Design review: a nanobody against CutA

The nanobody covers a patch of helix and adjoining loop on CutA, a divalent-cation tolerance protein from Roseobacteraceae. The surface mixes small and hydrophobic side chains with a few charged ones.

Target sequence: MTQPPPMGAVGAAKTRGVSARHNLPVDLNTGVTDHPVMHIIDIWVNCPSIDTADAITDALLDQQLIACANRYAPIQSAYVWDGGIQREQEHPLLLKTRADLAQQVEDAVRALHPYDVPPIIRIEATANADYLAWVHAVTRSM

Starting nanobody: DVQLQESGGGLVQAGGSLRLSCAASGSILSMEVIGWWRQAPGKEREFVARITKSGGILLADSVKGRFTISIDSAENTLALQMNRLKPEDTAVYYCFALDGRLYWGQGTQVTVSS

Predicted starting complex, target first:
Amino acid sequence: MTQPPPMGAVGAAKTRGVSARHNLPVDLNTGVTDHPVMHIIDIWVNCPSIDTADAITDALLDQQLIACANRYAPIQSAYVWDGGIQREQEHPLLLKTRADLAQQVEDAVRALHPYDVPPIIRIEATANADYLAWVHAVTRSM
Amino acid sequence: DVQLQESGGGLVQAGGSLRLSCAASGSILSMEVIGWWRQAPGKEREFVARITKSGGILLADSVKGRFTISIDSAENTLALQMNRLKPEDTAVYYCFALDGRLYWGQGTQVTVSS
């Protein structure tokens, strides 16, 4: 099911991304910034298979924990495991959601991912205001 | 493909114990992930516990020290031993498995009375 983005005229409501540029309110629970900087969070997960990536995607969309997922072409990963260098094909999965849902997304990914220690990397990002509004509209309330 | 059936739910007083079982139509030891989620009325589904194929166990913080997850390979069942139950543990408990795709059981009701 596709949801259209917010109306184009909403771009004027972005009026001044100016106001958001200074705090990195990620995980900083300070009195100075209850002010949400309008962030999304990108969560990168490497998966061992397309099936795993799709299962995670479907579960998280079903639970409204993410707004969308991008499954990327396979990559060659190299890493140290059990004292040796391993080389494996992996399937990167990018999950886009609100910053305040990031921990719930991580918990759900850990629950579903077949690795004992899956790589779950959070990257803060800002986005155009109408896209961020859409992200909030399609994800669950806290 | 994979069929999962939970059993062992019921009514129990706070502080009590229950043991849930999940029978699977396919080999539990071959599944990539197998475990439990739960859903209380009016709430979102919540992760409880799972075991990976390599034997890695993960428990939700809210149940650590009280719940134990295990596999009975002879009976081909997944178990959840729930001790020191609290009213907050009241929910429908679902068995789940990842084996190529995600499968869910029908759920079993657990009710913890104060």

Every structure and outcome here is computed, with designs judged at their predicted interface, and none is measured. Numbering runs sequentially along each chain and follows no antibody scheme.

At the start, the binder's framework residues Trp37 and Phe47 rest against target Ala111, and its Glu44 forms a salt bridge with target Arg140. The binder's CDR loops meet the target stretch from Arg110 to Asp116. Substitutions are always in the binder, and the starting design is the first lead.

Trial 1. Thr52→Asn in CDR2 replaces a hydrogen-bond partner of target Asp116, and Leu102→Phe in CDR3 replaces a contact with target Leu112. The predicted grip tightens, and this becomes the current lead. Asn52 keeps the Asp116 bond and adds one to the backbone of target Pro114, while Phe102 spreads across target Ala55, Ile56, Ala59 and Leu112. Binder Arg50 leaves target Arg110 and Ala111 to bond with the Tyr115 backbone. Both the longer amide and the broader hydrophobic ring may contribute.

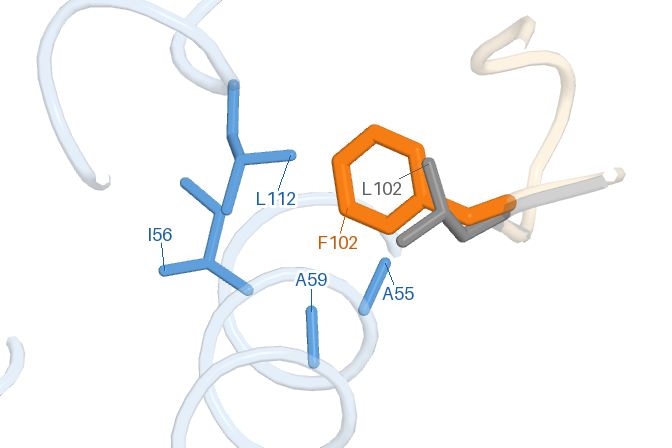
Leu102→Phe beside target Ala55, Ile56, Ala59 and Leu112, with the old binder laid onto the new pose, the old side chain gray, the new one orange and target residues blue. These views use one predicted model apiece and draw its polar contacts as dashes; the text counts only contacts that most of the models share.

Trial 2. Gly56→Asn changes a CDR2 residue that only grazes target Asp116. Relative to the current lead, the modelled association strengthens, and the substitution is kept. Asn56 lies against Asp116, probably supplying polar contact surface that glycine lacks.

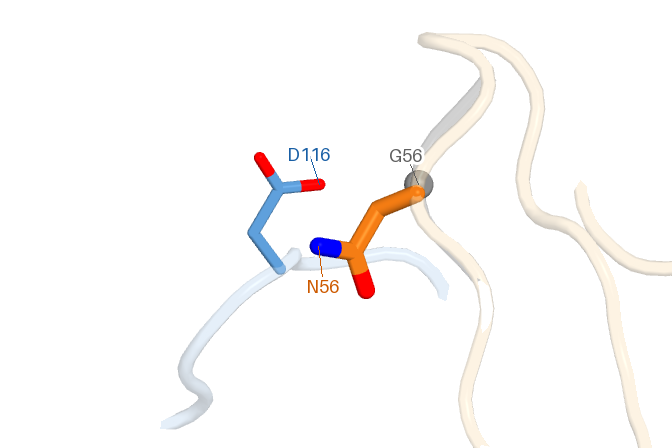
Gly56→Asn beside target Asp116.

Trial 3. Gly100→Trp changes a CDR3 residue in faint contact with target Asp51. This sequence is predicted to bind much more loosely and is dropped. Trp100 reaches Asp51, but binder Trp37, Leu98 and Phe102 lose contact with target Leu112, Pro114 and Ile56, respectively. The bulky ring seems to disturb packing well beyond its own position.

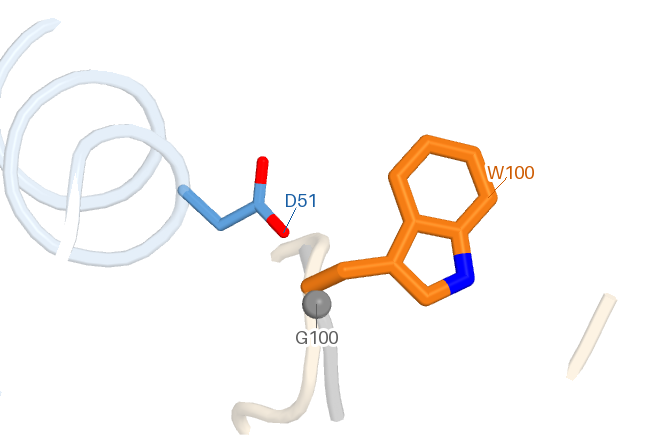
Gly100→Trp beside target Asp51.

Trial 4. Asn52→Phe replaces the amide bonded to target Asp116 and the Pro114 backbone. Computed binding deteriorates sharply, and the current lead stays. The variant cannot be placed reliably on the target, so its contacts are unknown. A phenyl ring can make neither hydrogen bond and may also crowd the loop.

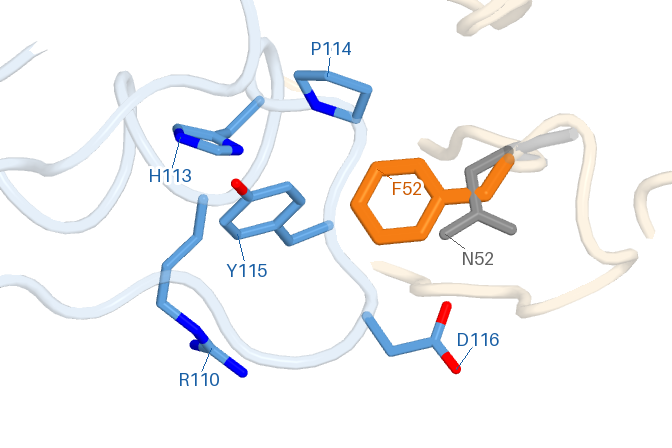
Asn52→Phe, laid onto the earlier design's pose, beside target Arg110 and His113 through Asp116.

Trial 5. Val33→Met in CDR1 alters a contact with target Pro114. Arg50→Leu in CDR2 removes the side chain that bonded to the target's Tyr115 backbone in trial 1 and lies lightly along Arg110, Ala111, His113 and Asp116. The predicted grip loosens greatly, and the pair is discarded. No dependable pose emerges. Either methionine's extra length or the loss of a hydrogen-bond donor could be responsible.

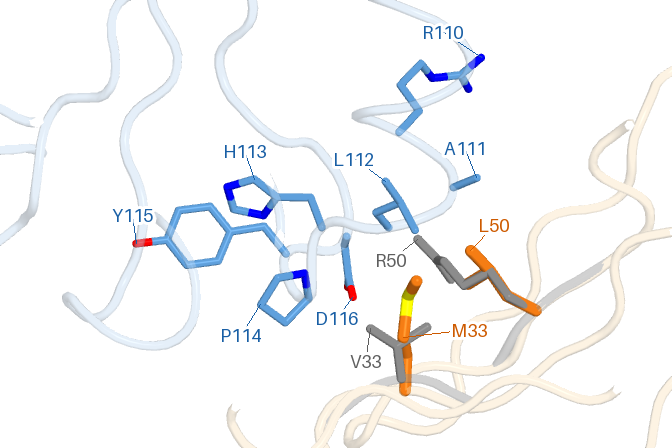
Arg50→Leu and Val33→Met, laid onto the earlier design's pose, beside target Arg110 through Asp116.

Trial 6. Gly100→Asp alters the residue skimming target Asp51, and Phe102→Trp alters the ring covering target Ala55, Ile56, Ala59 and Leu112. The modelled association is far weaker, so neither is kept. Trp102 touches Ala55 and bonds to its backbone but gives up the rest of the patch. Asp100 brings a like charge near Asp51 with hardly any contact. Both changes could be costly.

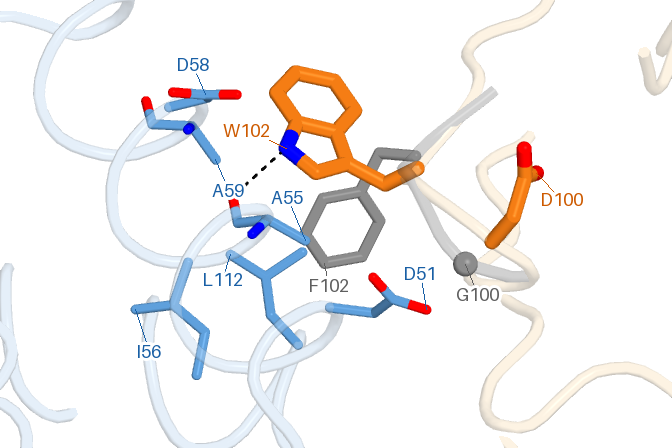
Phe102→Trp and Gly100→Asp beside target Asp51, Ala55, Ile56, Ala59 and Leu112.

Trial 7. Val33→Ile enlarges the residue against target Pro114, and Ser54→Asp in CDR2 replaces a hydroxyl bonded to target Asp116. The sequence is expected to bind more loosely and is set aside. Ile33 adds contacts with target Leu112 and His113, but Asp54 trades the hydrogen bond for a negative charge close to Asp116. Repulsion is the likelier cause, although neither substitution is tested alone.

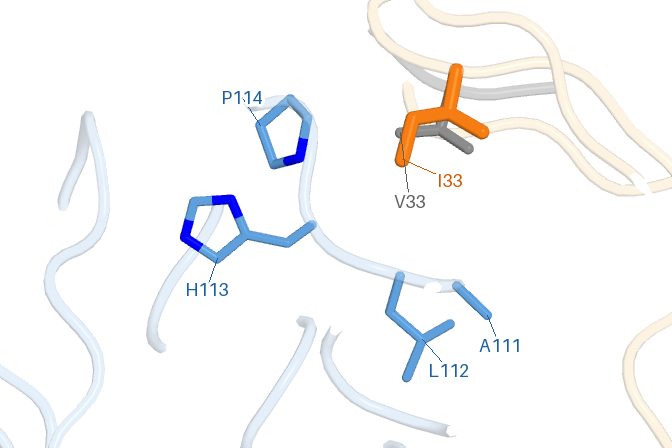
Val33→Ile beside target Ala111, Leu112, His113 and Pro114.

Trial 8. Asn56→Ser shortens the residue against target Asp116, and Phe102→Tyr adds a hydroxyl to the ring on the hydrophobic patch. Predicted binding deteriorates, leaving the current lead in place. Ser56 scarcely reaches Asp116. Tyr102 keeps target Ala55 and Leu112 and bonds to the Leu112 backbone, but loses Ile56 and Ala59. The new bond apparently does not repay the packing lost at the two positions.

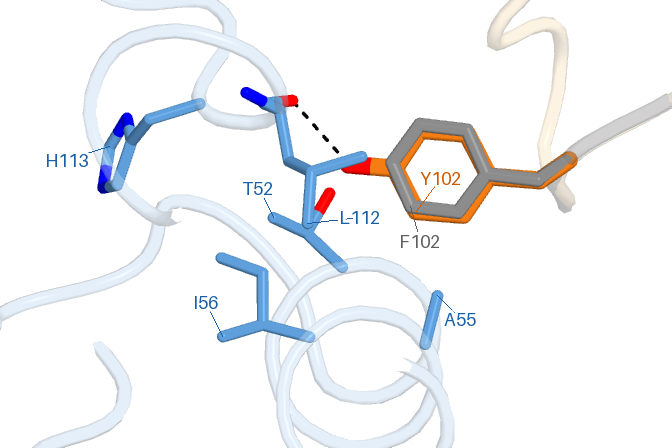
Phe102→Tyr, with the old binder laid onto the new pose, beside target Thr52, Ala55, Ile56, Leu112 and His113.

Trial 9. Asp99→Leu changes a CDR3 residue with no lasting target contact, and Gly100→Lys changes its neighbor, which brushes target Asp51. The computed grip tightens, and both substitutions enter the current lead. Lys100 settles against Asp51, while Leu99 stays off the target. A flexible, positive side chain plausibly suits this acidic spot, though no salt bridge is seen. Removing the charge at 99 may also help.

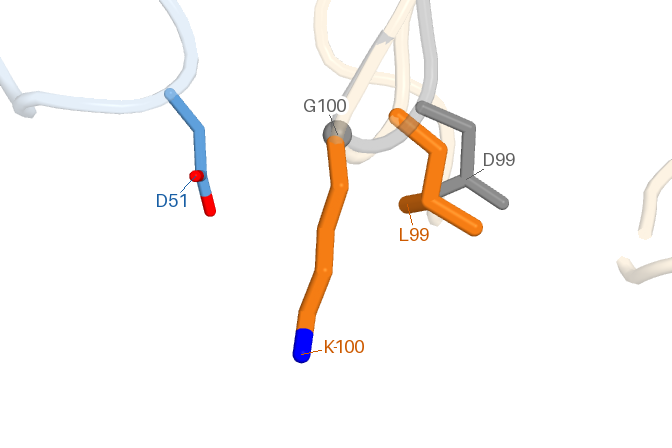
Gly100→Lys and Asp99→Leu beside target Asp51.

Trial 10. Glu32→Asp shortens a CDR1 residue at the fringe of target Pro114. The modelled association is essentially unaltered, and the current lead stays. Asp32 is just as marginal a contact and carries the same charge, which probably explains the small effect.

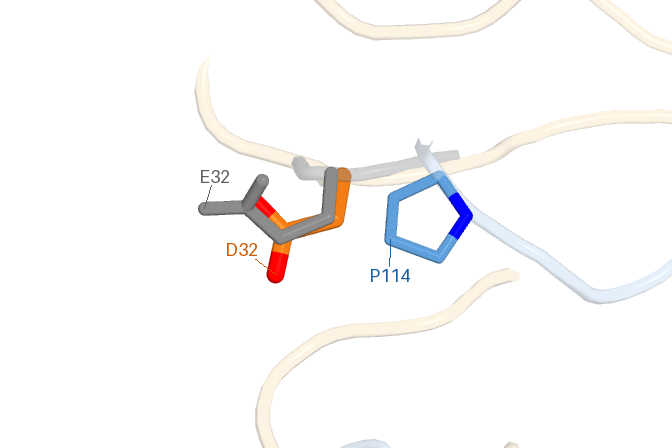
Glu32→Asp beside target Pro114.

Trial 11. Lys100→Tyr replaces the contact with target Asp51, and Phe102→Tyr again alters the ring on the hydrophobic patch. This sequence is predicted to bind more loosely and is dropped. Tyr100 still meets Asp51, without a positive charge. Tyr102 retains target Ala55, Ala59 and Leu112 and bonds to the Leu112 backbone, but misses Ile56. That loss recurs from trial 8, suggesting the hydroxyl shifts the ring, though either substitution may matter.

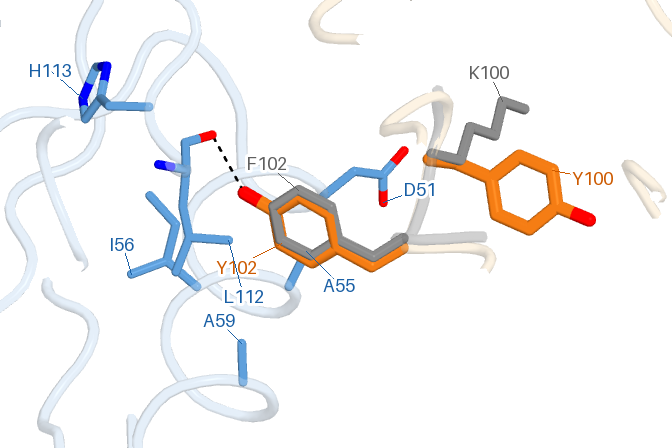
Phe102→Tyr and Lys100→Tyr beside target Asp51, Ala55, Ile56, Ala59, Leu112 and His113.

Trial 12. Leu29→Ser changes a CDR1 residue with no stable target contact, together with Glu32→Asp at the edge of target Pro114. Computed binding holds about steady, and the pair is not adopted. Ser29 remains clear of the target and Asp32 only grazes it, so little changes at the interface.

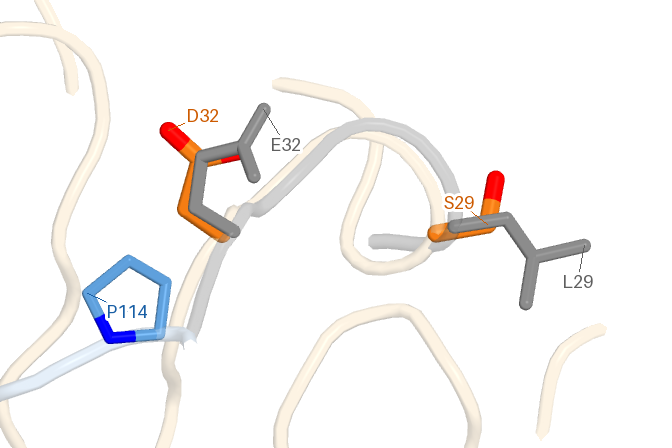
Glu32→Asp and Leu29→Ser, with target Pro114.

Trial 13. Arg50→Lys replaces the donor to the target's Tyr115 backbone, and Asn52→Glu replaces the partner of target Pro114 and Asp116. The predicted grip loosens greatly, and both are discarded. The complex has no trustworthy pose. Glutamate lacks asparagine's side-chain donor and would put negative charge beside Asp116, making it the stronger suspect.

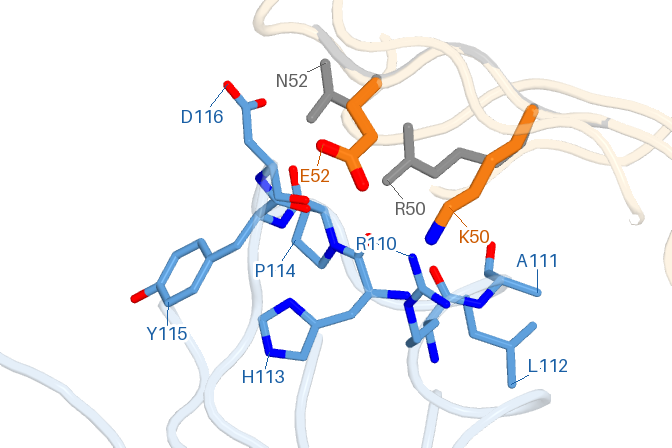
Arg50→Lys and Asn52→Glu, laid onto the earlier design's pose, beside target Arg110 through Asp116.

Trial 14. Leu29→Ser is tried alone, at a position off the interface. The modelled association is about the same, so the current lead keeps leucine. Serine makes no steady contact either, in agreement with trial 12.

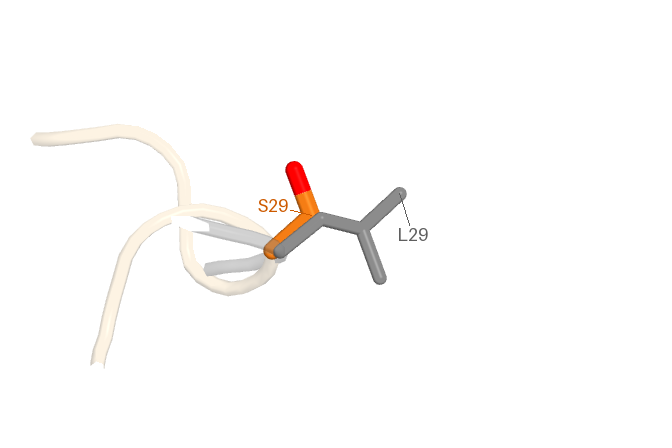
Leu29→Ser, with no target residue close enough to draw.

Trial 15. Met31→Leu changes another CDR1 residue without a persistent target contact. The sequence is expected to bind about as tightly and is not carried forward. Leu31 also stays away from the target, which is presumably indifferent to this hydrophobic swap.

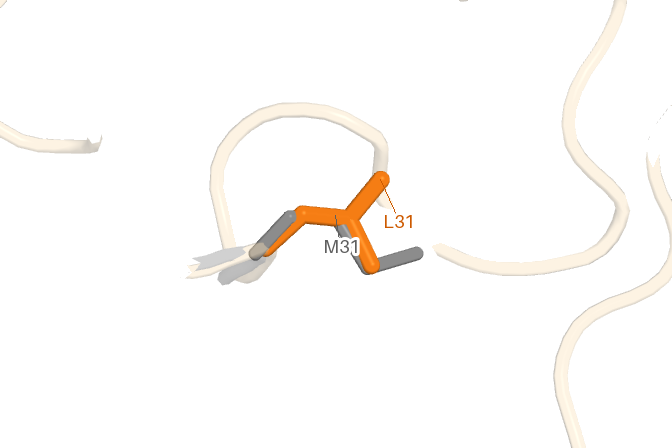
Met31→Leu, with no target residue close enough to draw.

Trial 16. Arg50→Lys again replaces the donor to the target's Tyr115 backbone, and Phe102→Leu puts the starting residue back on the hydrophobic patch. Predicted binding deteriorates, and neither is kept. Lys50 bonds instead to the backbones of target Arg110 and His113 and touches Ala111. Leu102 reaches only Leu112, and the uncovered patch is a likely cost. That a pose survives with Lys50 points further toward Glu52 as the problem in trial 13.

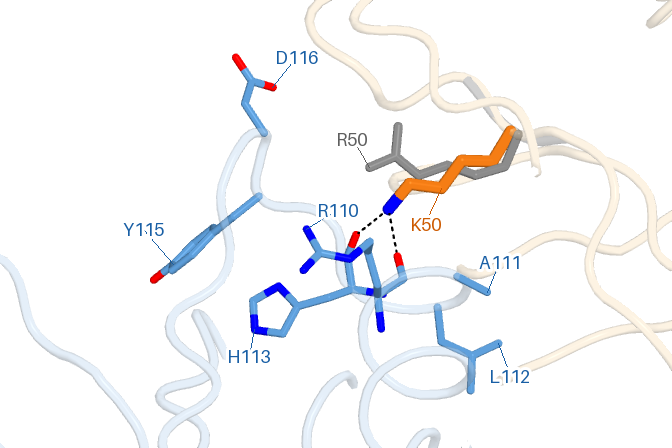
Arg50→Lys beside target Arg110, Ala111, Leu112, His113, Tyr115 and Asp116.

Trial 17. Glu32→Met changes the residue bordering target Pro114, and Phe102→Ala removes the ring from target Ala55, Ile56, Ala59 and Leu112. The computed grip loosens greatly, and the variant is dropped. Met32 gains contact with Pro114, but Ala102 only brushes Ala55. Binder Leu98 and Lys100 also lose target Pro114 and Asp51, respectively, suggesting that the ring helps seat CDR3 as a whole.

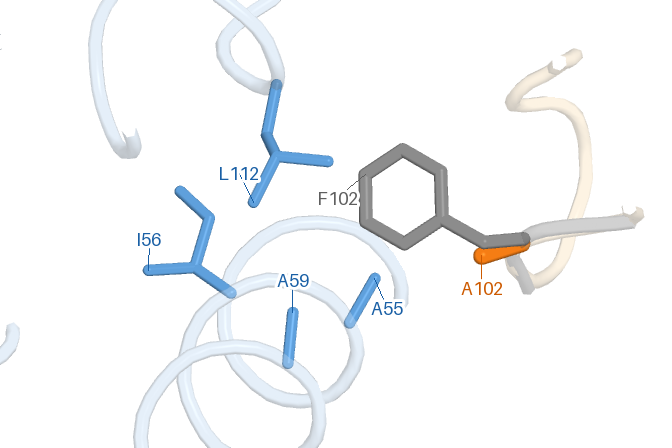
Phe102→Ala beside target Ala55, Ile56, Ala59 and Leu112.

The best design overall comes from trial 9 and carries Thr52→Asn, Gly56→Asn, Asp99→Leu, Gly100→Lys and Leu102→Phe. It is predicted to bind far better than the start, with a confidently modelled interface.

Final nanobody: DVQLQESGGGLVQAGGSLRLSCAASGSILSMEVIGWWRQAPGKEREFVARINKSGNILLADSVKGRFTISIDSAENTLALQMNRLKPEDTAVYYCFALLKRFYWGQGTQVTVSS

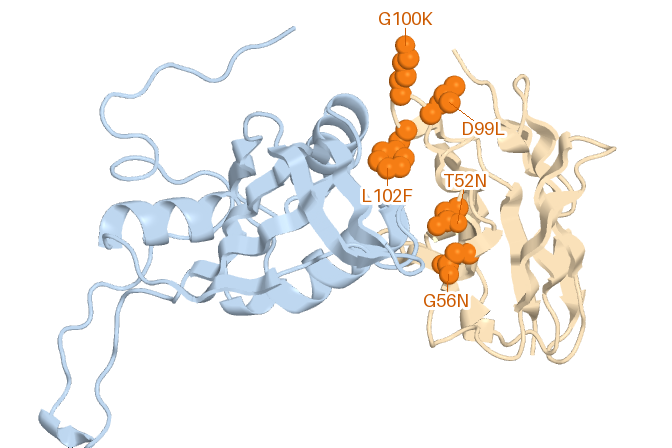
The final complex, with the target pale blue, the binder pale orange and side chains that differ from the start as orange spheres.

The predictions favor a nonpolar aromatic ring over target Ala55, Ile56, Ala59 and Leu112. Phenylalanine at binder position 102 covers them all, while smaller residues, tyrosine and tryptophan cover less, though each is tried only alongside another substitution. Around target Pro114 to Asp116, the predictions favor hydrogen-bond donors and neutral polar side chains: binder Arg50, Asn52, Ser54 and Asn56. Beside target Asp51, they favor Lys100, in combination with Leu99.

The supporting contacts are binder Val33 and Leu98 on target Pro114, Trp37 and Phe47 on Ala111, Leu58 on Arg110, and Glu44 paired with Arg140. Binder positions 29, 31 and 32 appear tolerant of modest changes. The modelled results argue against acidic residues facing target Asp51 or Asp116, bulky rings at binder positions 52 and 100, and giving up hydrophobic coverage at 102 for a backbone hydrogen bond.